# Nanobody mutations at the interface with exported pseudoazurin

The target was exported pseudoazurin from an unclassified Halobacteriovorax, possibly a single domain of the protein.

Target sequence: MFFEPSYLQINKGDTVTFKPMESFAHQPQSIFSPDGERKWQAEKGKSITVKFEKEGIHIYNCKFHFVMGMAGIIQVGKATNFEQAKNFIKTYQTKVAMRKERLIKNLNQVKN

Starting nanobody sequence, numbered sequentially along the chain: EVQLVESGGGLVQAGGSLRLSCVASGIIFRNSTMAWYRQPPGNERDWVATINPFLIAHADSVKGRFTVSRDNAKNTLYLQMNSLEPEDTATYYCWDRKRKIWGQGTLVTVSS

A model of the two together, with the target as the first chain:
């Protein structure tokens, strides 16, 4: 199962709607964000619209499919927390069974 | 060879609506990350919206007024533009992220 948009850059205040996958019930959720940013989680099988107000790297996954490498990065404005995101990804990769390198590869696309 | 062709631009009064189309040839549209950008006269190209199978994102400046969508059977990307304002006057481009190609653009002029 592919997660093609594994890196997206947006501006402060922009919105993203995370859509449920056709074949599986997904539960998109925030797993890493800049200091002070509220975590979010969709209801199982439902879409969620999130307004991103805090600059930095945000990481999300699917609660039920994360072991299959279903995770992505949203960069909001400047990557103010790049080193913290890198450290988080190193730990997170130990929990993923498949496509372990996908998140760190996408982090390398970040514009500093 | 991949080609993107925008259409649907034109002259419209403030408060009006337009729907832009971008027809893609030579690609498998279903899994692509596609975006709309616009270039106001004398200005740089600004991001408007992005769509792929998992997410939809809009710039704050067009949220609630513009909606990006796609028809995979027709290999067509759409931008529904409502409540148009003179500030929306620009040449609108579609963009294929994977292949890094632009369409030729379609001009939208919004008069007061």
């Amino acid at each position: 199962m592919f997660f093609e948009p594994s890196y997206l850059q947006i501006n402060k205040g922009d919105t993203v709607t995370f859509k449920p996958m056709e074949s599986f019930a997904h539960q998109p959720q925030s797993i890493f964000s800049p200091d002070g940013e509220r975590k979010w989680q969709a209801e199982k099988g439902k879409s969620i619209t999130v307004k991103f107000e805090k600059e930095g790297i945000h990481i999300y996954n699917c609660k039920f499919h994360f072991v299959m490498g279903m995770a992505g990065i949203i960069q909001v404005g400047k990557a103010t927390n790049f080193e913290q995101a890198k450290n988080f990804i190193k730990t997170y990769q130990t929990k993923v069974a498949m496509r372990k390198e996908r998140l760190i590869k996408n982090l390398n696309q970040v514009k500093n | 060879e991949v080609q993107l062709v925008e259409s649907g631009g034109g002259l419209v009064q403030a408060g009006g609506s337009l729907r832009l189309s971008c027809v893609a040839s030579g690609i498998i549209f279903r899994n692509s990350t596609m975006a709309w950008y616009r270039q106001p006269p004398g200005n740089e190209r600004d991001w408007v919206a992005t769509i792929n199978p998992f997410l939809i994102a809009h710039a704050d400046s067009v949220k609630g007024r513009f909606t990006v969508s796609r028809d995979n059977a027709k290999n067509t990307l759409y931008l529904q533009m409502n409540s148009l304002e003179p500030e929306d006057t620009a040449t609108y481009y579609c963009w294929d992220r994977k292949r890094k190609i632009w369409g030729q653009g379609t001009l939208v002029t919004v008069s007061s």

All structures here were modeled, and every effect on binding is a prediction drawn from those models rather than a measurement.

## The CDR2 strand and CDR1

In step 1, once H58Y was adopted, the binder was predicted to bind more tightly. Both histidine and tyrosine at this CDR2 position made a backbone-to-backbone hydrogen bond with target T15. The new contacts arose elsewhere: binder F54 packed against target E4, and binder D60 formed a salt bridge with target K51. The benefit may therefore have been indirect. H58Y entered the baseline, the best design so far.

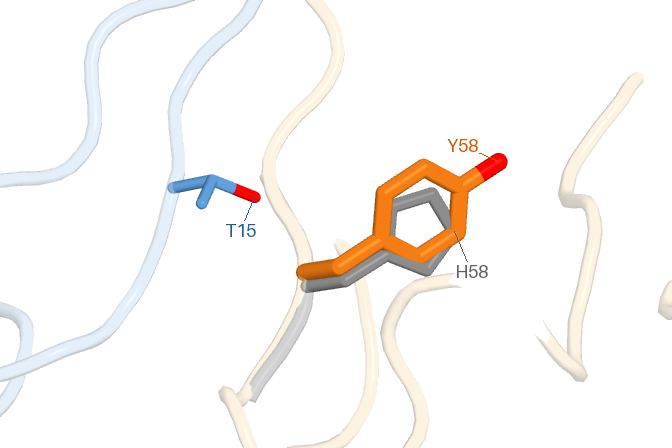
H58Y beside target T15, with the old side chain in gray, the new one in orange and target residues in blue. The close-ups each come from a single predicted structure, whose polar contacts are dashed; the text follows the consensus of the predictions, so the two can differ.

Step 2 introduced N31L in CDR1, and predicted affinity was neither raised nor lowered. Asparagine had made no persistent contact, whereas leucine rested against target F3. However, binder F54 lost its packing on target E4, which may have offset the new hydrophobic contact. The baseline was retained.

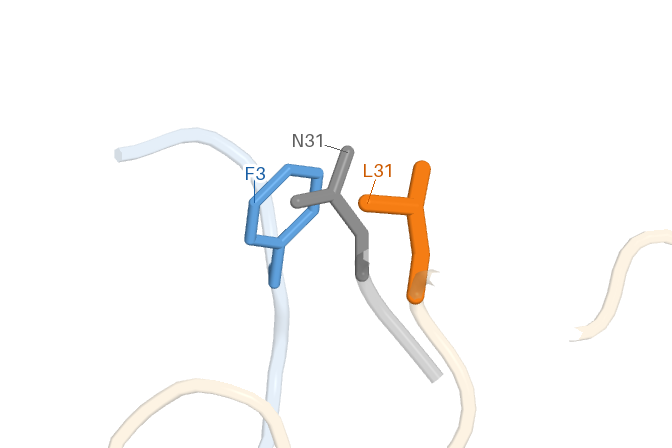
N31L shown with target F3.

## The CDR2 turn and its surroundings

For N52S/L55I, in step 3, predicted binding improved greatly. Serine kept both of asparagine's hydrogen bonds, to the target E4 backbone and to K19, while giving up packing on E4 and P5. Isoleucine retained leucine's contacts with target P5 and V16 and added F18, and binder T33 gained a hydrogen bond to target E4. A smaller polar residue beside a branched hydrophobic one plausibly let the turn fit more closely, although their contributions could not be separated. Both mutations joined H58Y in the baseline.

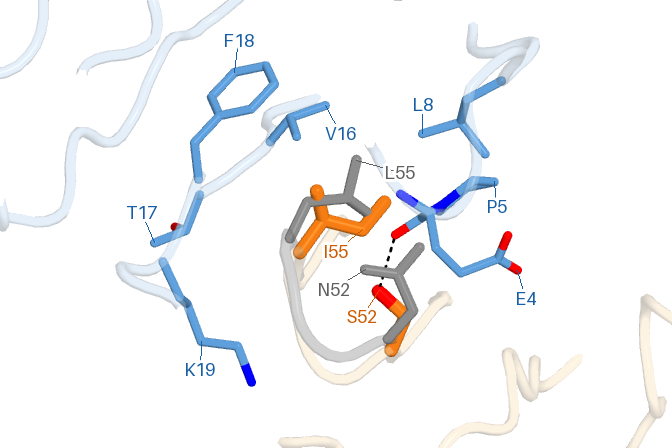
N52S and L55I among target E4, P5, V16, F18 and K19.

With I55V/R97G, in step 4, the binder was expected to bind far more loosely. Binder I55 had packed against target P5, V16 and F18, while R97 in CDR3 had lain against P5 and hydrogen-bonded to the target Y7 backbone. The variant could not be placed reliably on the target, so its contacts were unknown. Trimming two side chains that met P5 may have removed too much support. The pair was discarded.

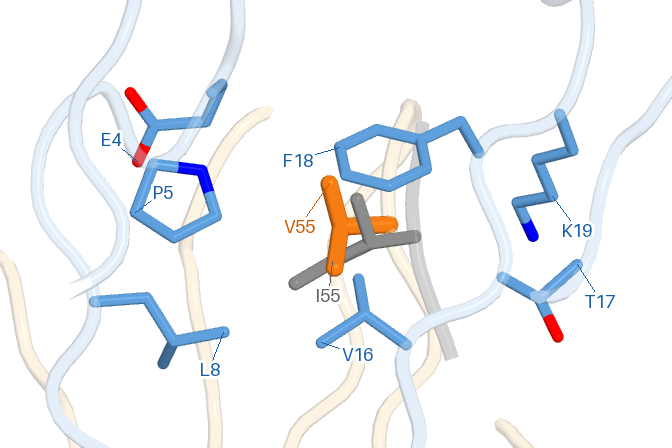
I55V with target P5, V16, F18 and neighboring residues.

Step 5 tested S52T, which sharply lowered predicted affinity. Threonine lost serine's hydrogen bonds to target E4 and K19 and only grazed K19, and binder I55 no longer packed on target P5. Because threonine also carries a hydroxyl, the likely problem was its extra methyl group, branching close to the backbone in a confined space. Serine was kept.

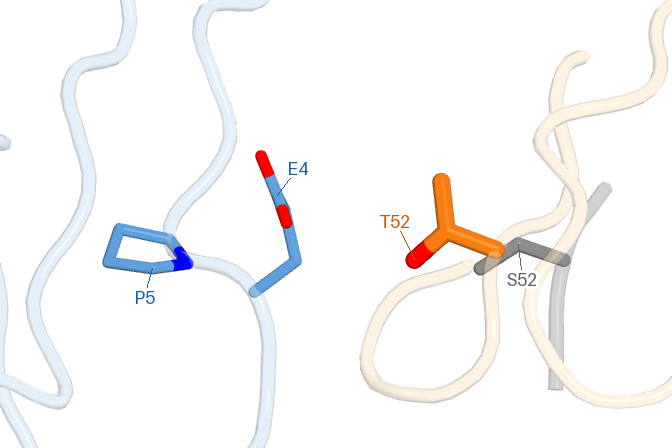
S52T beside target E4 and P5.

For F54D/A59T, in step 6, binding probably persisted unchanged. Phenylalanine had packed against target F3, F18, M21 and P28. Aspartate kept F3, M21 and the backbone pairing with K19, and added a hydrogen bond to the E4 backbone, against whose residue binder S52 now also packed. These gains may have balanced the missing ring. Position 59 scarcely reached target D14 as either residue. Neither mutation was carried forward.

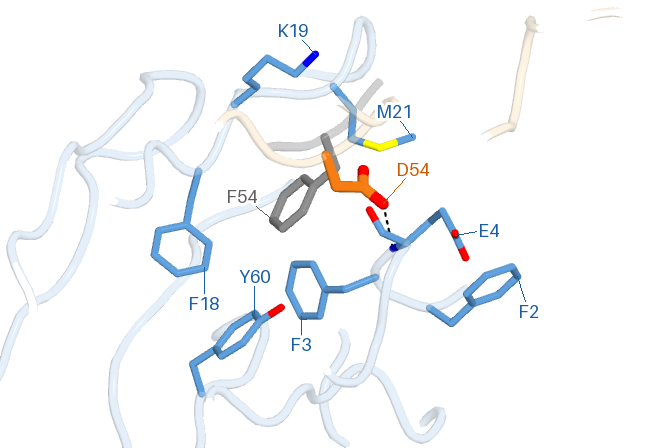
F54D with target F3, E4, F18, K19, M21 and nearby residues.

With S52G/F54Y in place, in step 7, the binder was predicted to bind as before. Glycine kept the backbone hydrogen bond to target K19 but lost the one to E4. Tyrosine packed on target F2, F3, E4 and M21, leaving F18 and P28, and its backbone bonded with both E4 and K19. Binder P53 also gained packing on E4. The turn appeared to have replaced the lost bond through a neighbor, and the baseline stood.

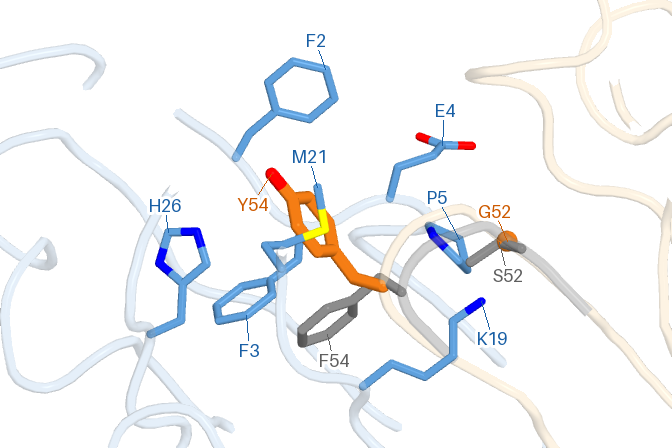
S52G and F54Y with target F2, F3, E4, K19 and M21.

Step 8 combined I55V/I56Y, and predicted affinity fell. Valine still contacted target V16 and F18 but no longer reached P5. Tyrosine preserved isoleucine's backbone pairing with target T17 and packing on K19, and added packing on T17, while binder S52 gained contact with target E4. The lost P5 contact was a plausible cause, since valine is one carbon shorter than isoleucine, but neither mutation was tested alone. Both were dropped.

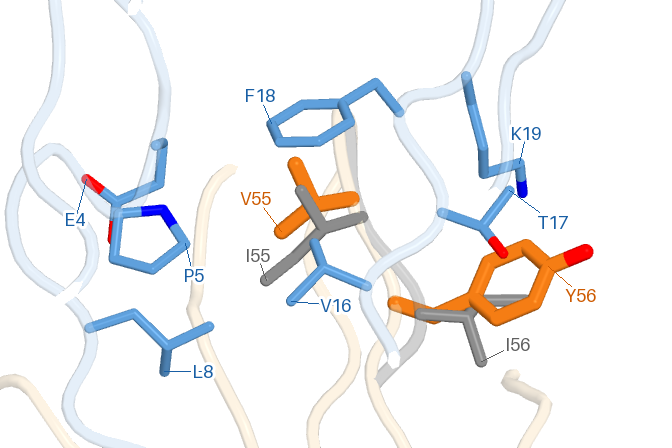
I55V and I56Y with target P5, V16, T17, F18 and K19.

## CDR3 and the flanks of the CDR2 turn

For P53N/R97L, in step 9, predicted binding remained about the same. Proline had only brushed target K19 and M21, and asparagine brushed K19 alone. Leucine, which has no side-chain donor, lost arginine's hydrogen bond to the target Y7 backbone and made only marginal contact with P5. That bond thus seemed dispensable in this combination, though the contacts showed nothing that replaced it. The baseline was unchanged.

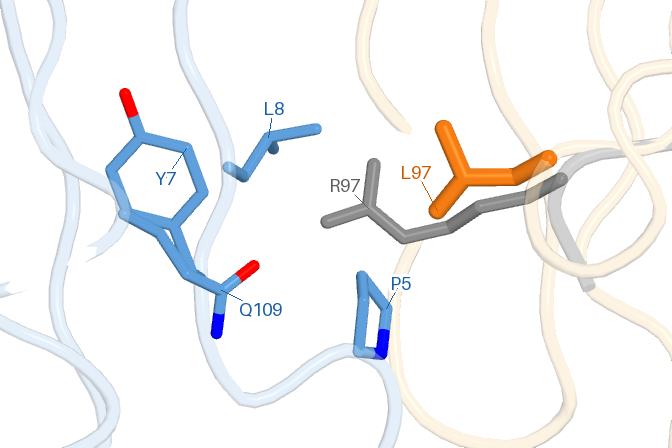
R97L near target P5, Y7, L8 and Q109.

With T50V/R97L, in step 10, the modeled binder held the target much more loosely. Position 50 only skimmed target L8 as either threonine or valine, and L97 now made no lasting target contact. The contrast with step 9 cast suspicion on T50V, which replaces a hydroxyl with a methyl group, or on its combination with R97L. The contacts did not explain the size of the loss. The variant was set aside.

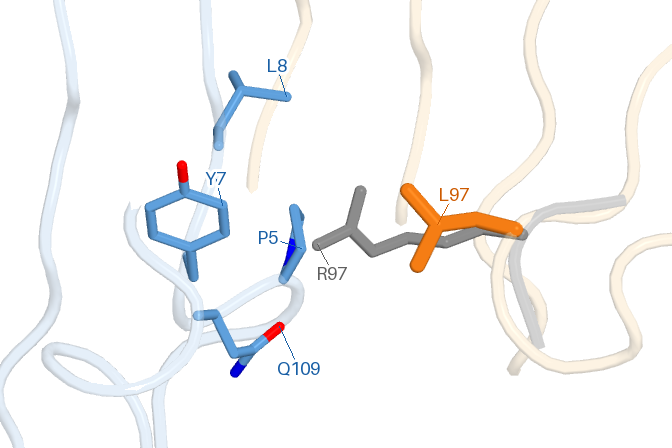
R97L shown with target P5, Y7, L8 and Q109.

## CDR2 along the target's N-terminal loop and adjoining strand

Step 11 examined S52L, for which predicted affinity was greatly reduced. Leucine made neither of serine's hydrogen bonds and lay loosely near target S6 and L8. Binder T33 lost its bond to target E4, and binder I55 left target P5 and V16 for Y60, while binder T50 packed on target L8. This pattern suggested that the bulky side chain had pushed the turn out of position. The mutation was rejected.

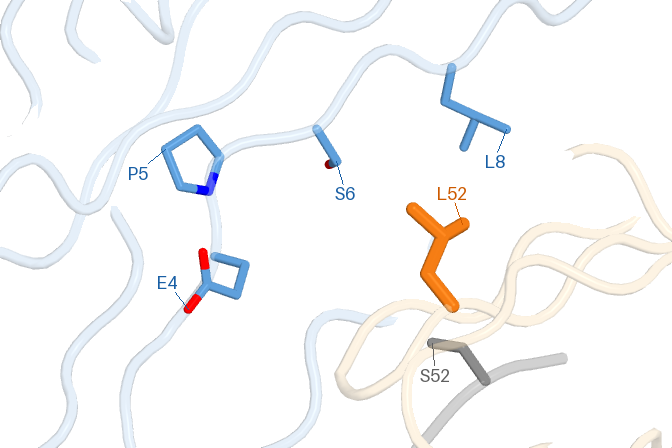
S52L with target E4, P5, S6 and L8.

For T33A/S52Q, in step 12, predicted binding deteriorated severely. Alanine kept threonine's packing on target P5 but could not hydrogen-bond to E4. Glutamine bonded to the P5 backbone in place of E4 and K19. Binder I55 lost target P5 and V16, binder T50 packed on target L8, and binder R97 exchanged the target Y7 backbone for Q109. The resemblance to step 11 suggested crowding at position 52, although T33A may have contributed. Neither was kept.

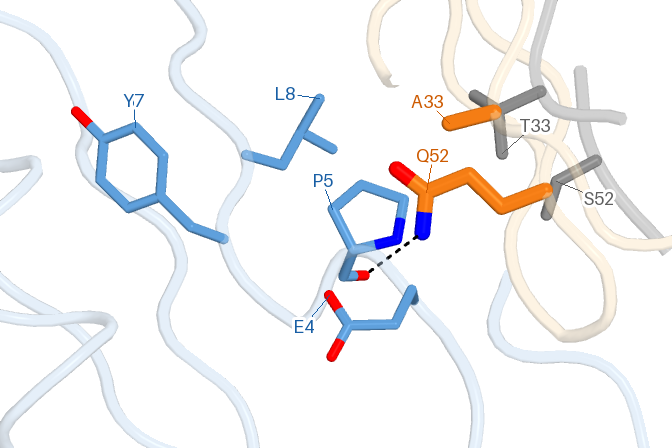
T33A and S52Q with target E4, P5, Y7 and L8.

Once P53N/I56F was introduced, in step 13, the binder was expected to bind much as before. Asparagine packed on target M21, which proline had only brushed. Phenylalanine retained the backbone pairing with target T17 and the contact with K19, and added packing on T17. The tolerance of a ring at position 56 fitted a role played mainly through the backbone, and pointed tentatively to I55V as the liability in step 8. The baseline was retained.

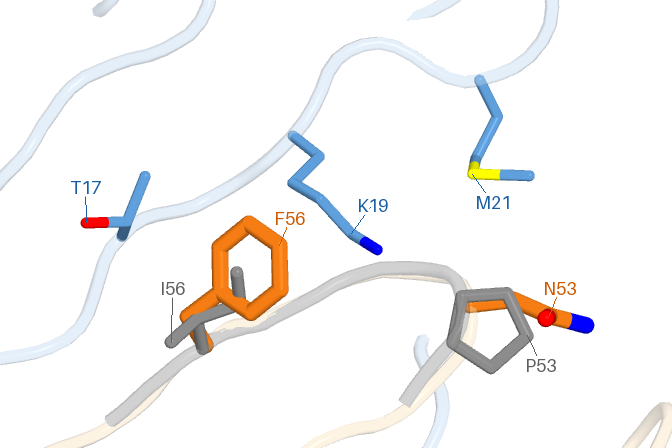
P53N and I56F beside target T17, K19 and M21.

Step 14 paired P53V/R97Q, and computed affinity was lowered. Valine, which has the backbone NH that proline lacks, formed a backbone hydrogen bond to target K19. Glutamine lost arginine's bond to the Y7 backbone and only skirted target P5 and Y7. Since step 9 had tolerated a similar loss, these contacts did not settle which mutation was responsible. Both were discarded.

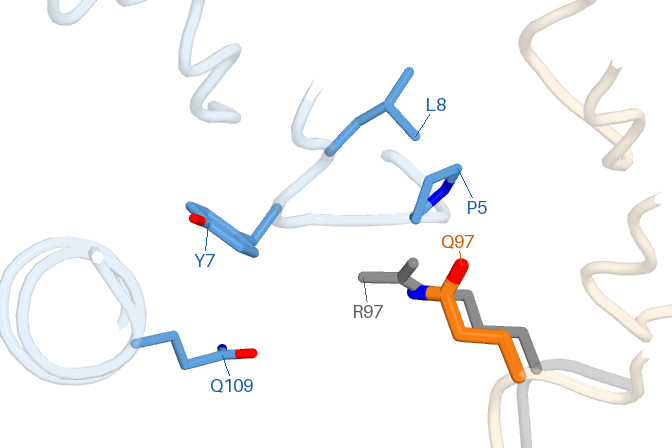
R97Q near target P5, Y7, L8 and Q109.

For S52M, in step 15, binding probably deteriorated by a large margin. Methionine lost both of serine's hydrogen bonds and barely reached target S6. As with leucine, binder T33 released target E4, binder I55 moved from target P5 and V16 to Y60, and binder T50 packed on target L8. Even a flexible, unbranched side chain of this length appeared too large. Serine remained.

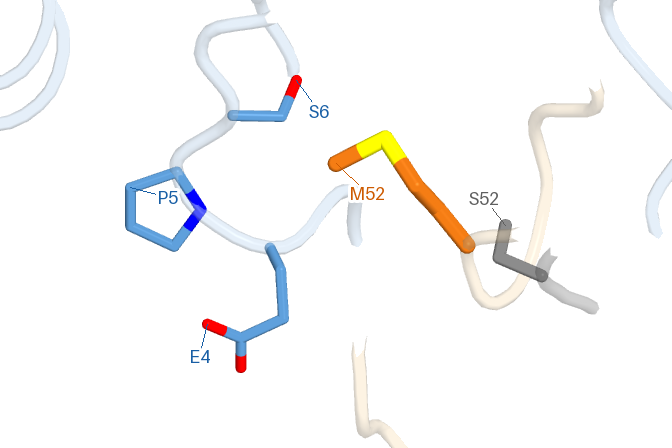
S52M beside target E4, P5 and S6.

With F54R, in step 16, the binder was predicted to bind far more loosely. Arginine kept the backbone pairing with target K19 and packing on M21, and hydrogen-bonded to H26, but lost F3, F18 and P28. Binder S52 also lost its bond to target K19, and binder I55 its contact with target V16. The long, positively charged side chain seemed to have unsettled the turn's other contacts. It was not adopted.

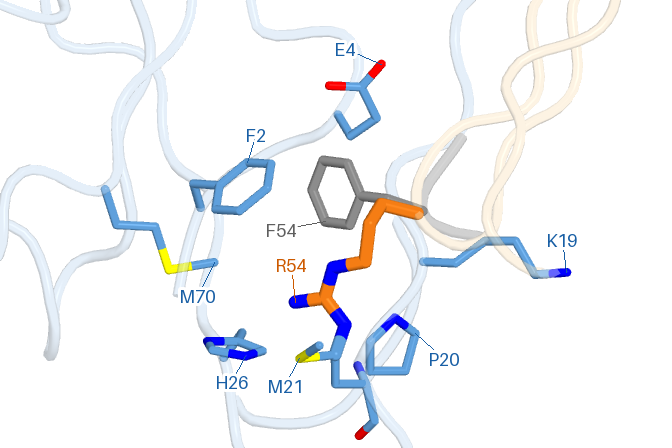
F54R with target E4, K19, M21, H26 and surrounding residues.

Step 17 tested F54D alone, and predicted affinity was essentially unaltered. Aspartate gave up target F18, M21 and P28 but packed on F3 and E4, bonded to the E4 backbone and kept the K19 pairing. Binder S52 again gained packing on target E4. Together with step 6, this indicated that a ring was not required here. Phenylalanine stayed in the baseline.

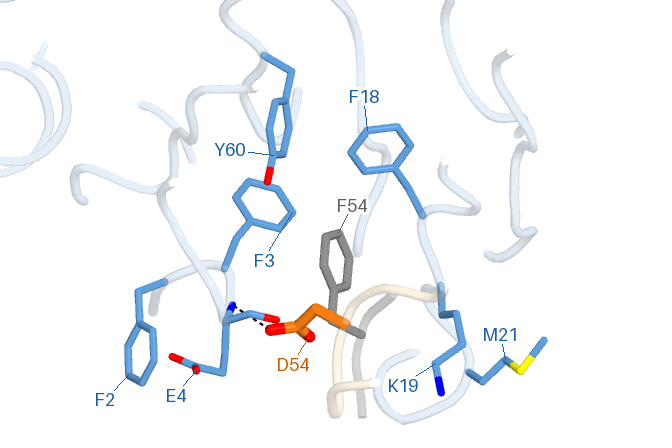
F54D shown with target F3, E4, F18, K19 and M21.

## The resulting complex

The best design was N52S/L55I/H58Y. It was predicted to bind far more tightly than the starting nanobody, with moderate confidence in the modeled interface.

Final nanobody sequence: EVQLVESGGGLVQAGGSLRLSCVASGIIFRNSTMAWYRQPPGNERDWVATISPFIIAYADSVKGRFTVSRDNAKNTLYLQMNSLEPEDTATYYCWDRKRKIWGQGTLVTVSS

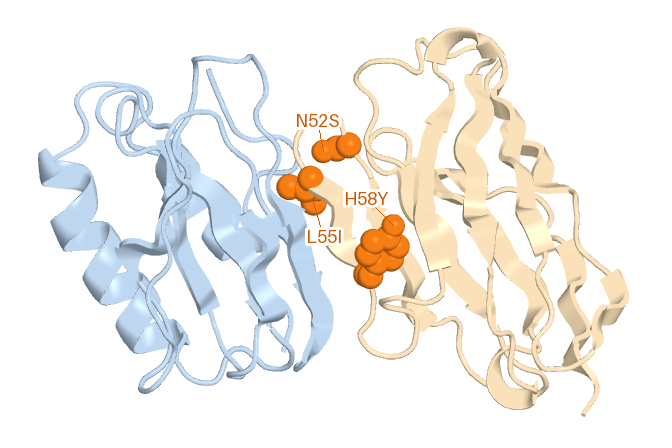
The whole final complex, with the target in pale blue, the binder in pale orange and the side chains of N52S, L55I and H58Y as orange spheres.

## What the predictions favored for this target

The models favored a CDR2 running alongside the target's strand, with the backbones of binder positions 54, 56 and 58 paired to target K19, T17 and T15. Tyrosine was preferred to histidine at 58. In the framework, W47 packed on target I10 and D14, K63 lay against T15, and D60 bonded to D14 and formed a salt bridge with K51, although none of the three was varied.

Position 52 appeared to need a very small residue, preferably serine, which bonded to target E4 and K19; glycine was tolerated alongside F54Y. At 55, the predictions favored isoleucine, a hydrophobic side chain spanning target P5, V16 and F18. T33 and R97 flanked this region, both packing on target P5 and bonding to E4 and Y7 respectively. Keeping them was the cautious choice, though R97L was tolerated alongside P53N.

There was more freedom at 54, where phenylalanine, aspartate and, with S52G, tyrosine gave similar predicted binding. N31L and P53N/I56F were likewise neutral despite added packing. The predictions argued against threonine or long side chains at 52, arginine at 54, both combinations containing I55V, and the pairs T50V/R97L and P53V/R97Q. New contacts generally failed to help when the CDR2 turn lost its hold on target E4, P5, V16 or K19.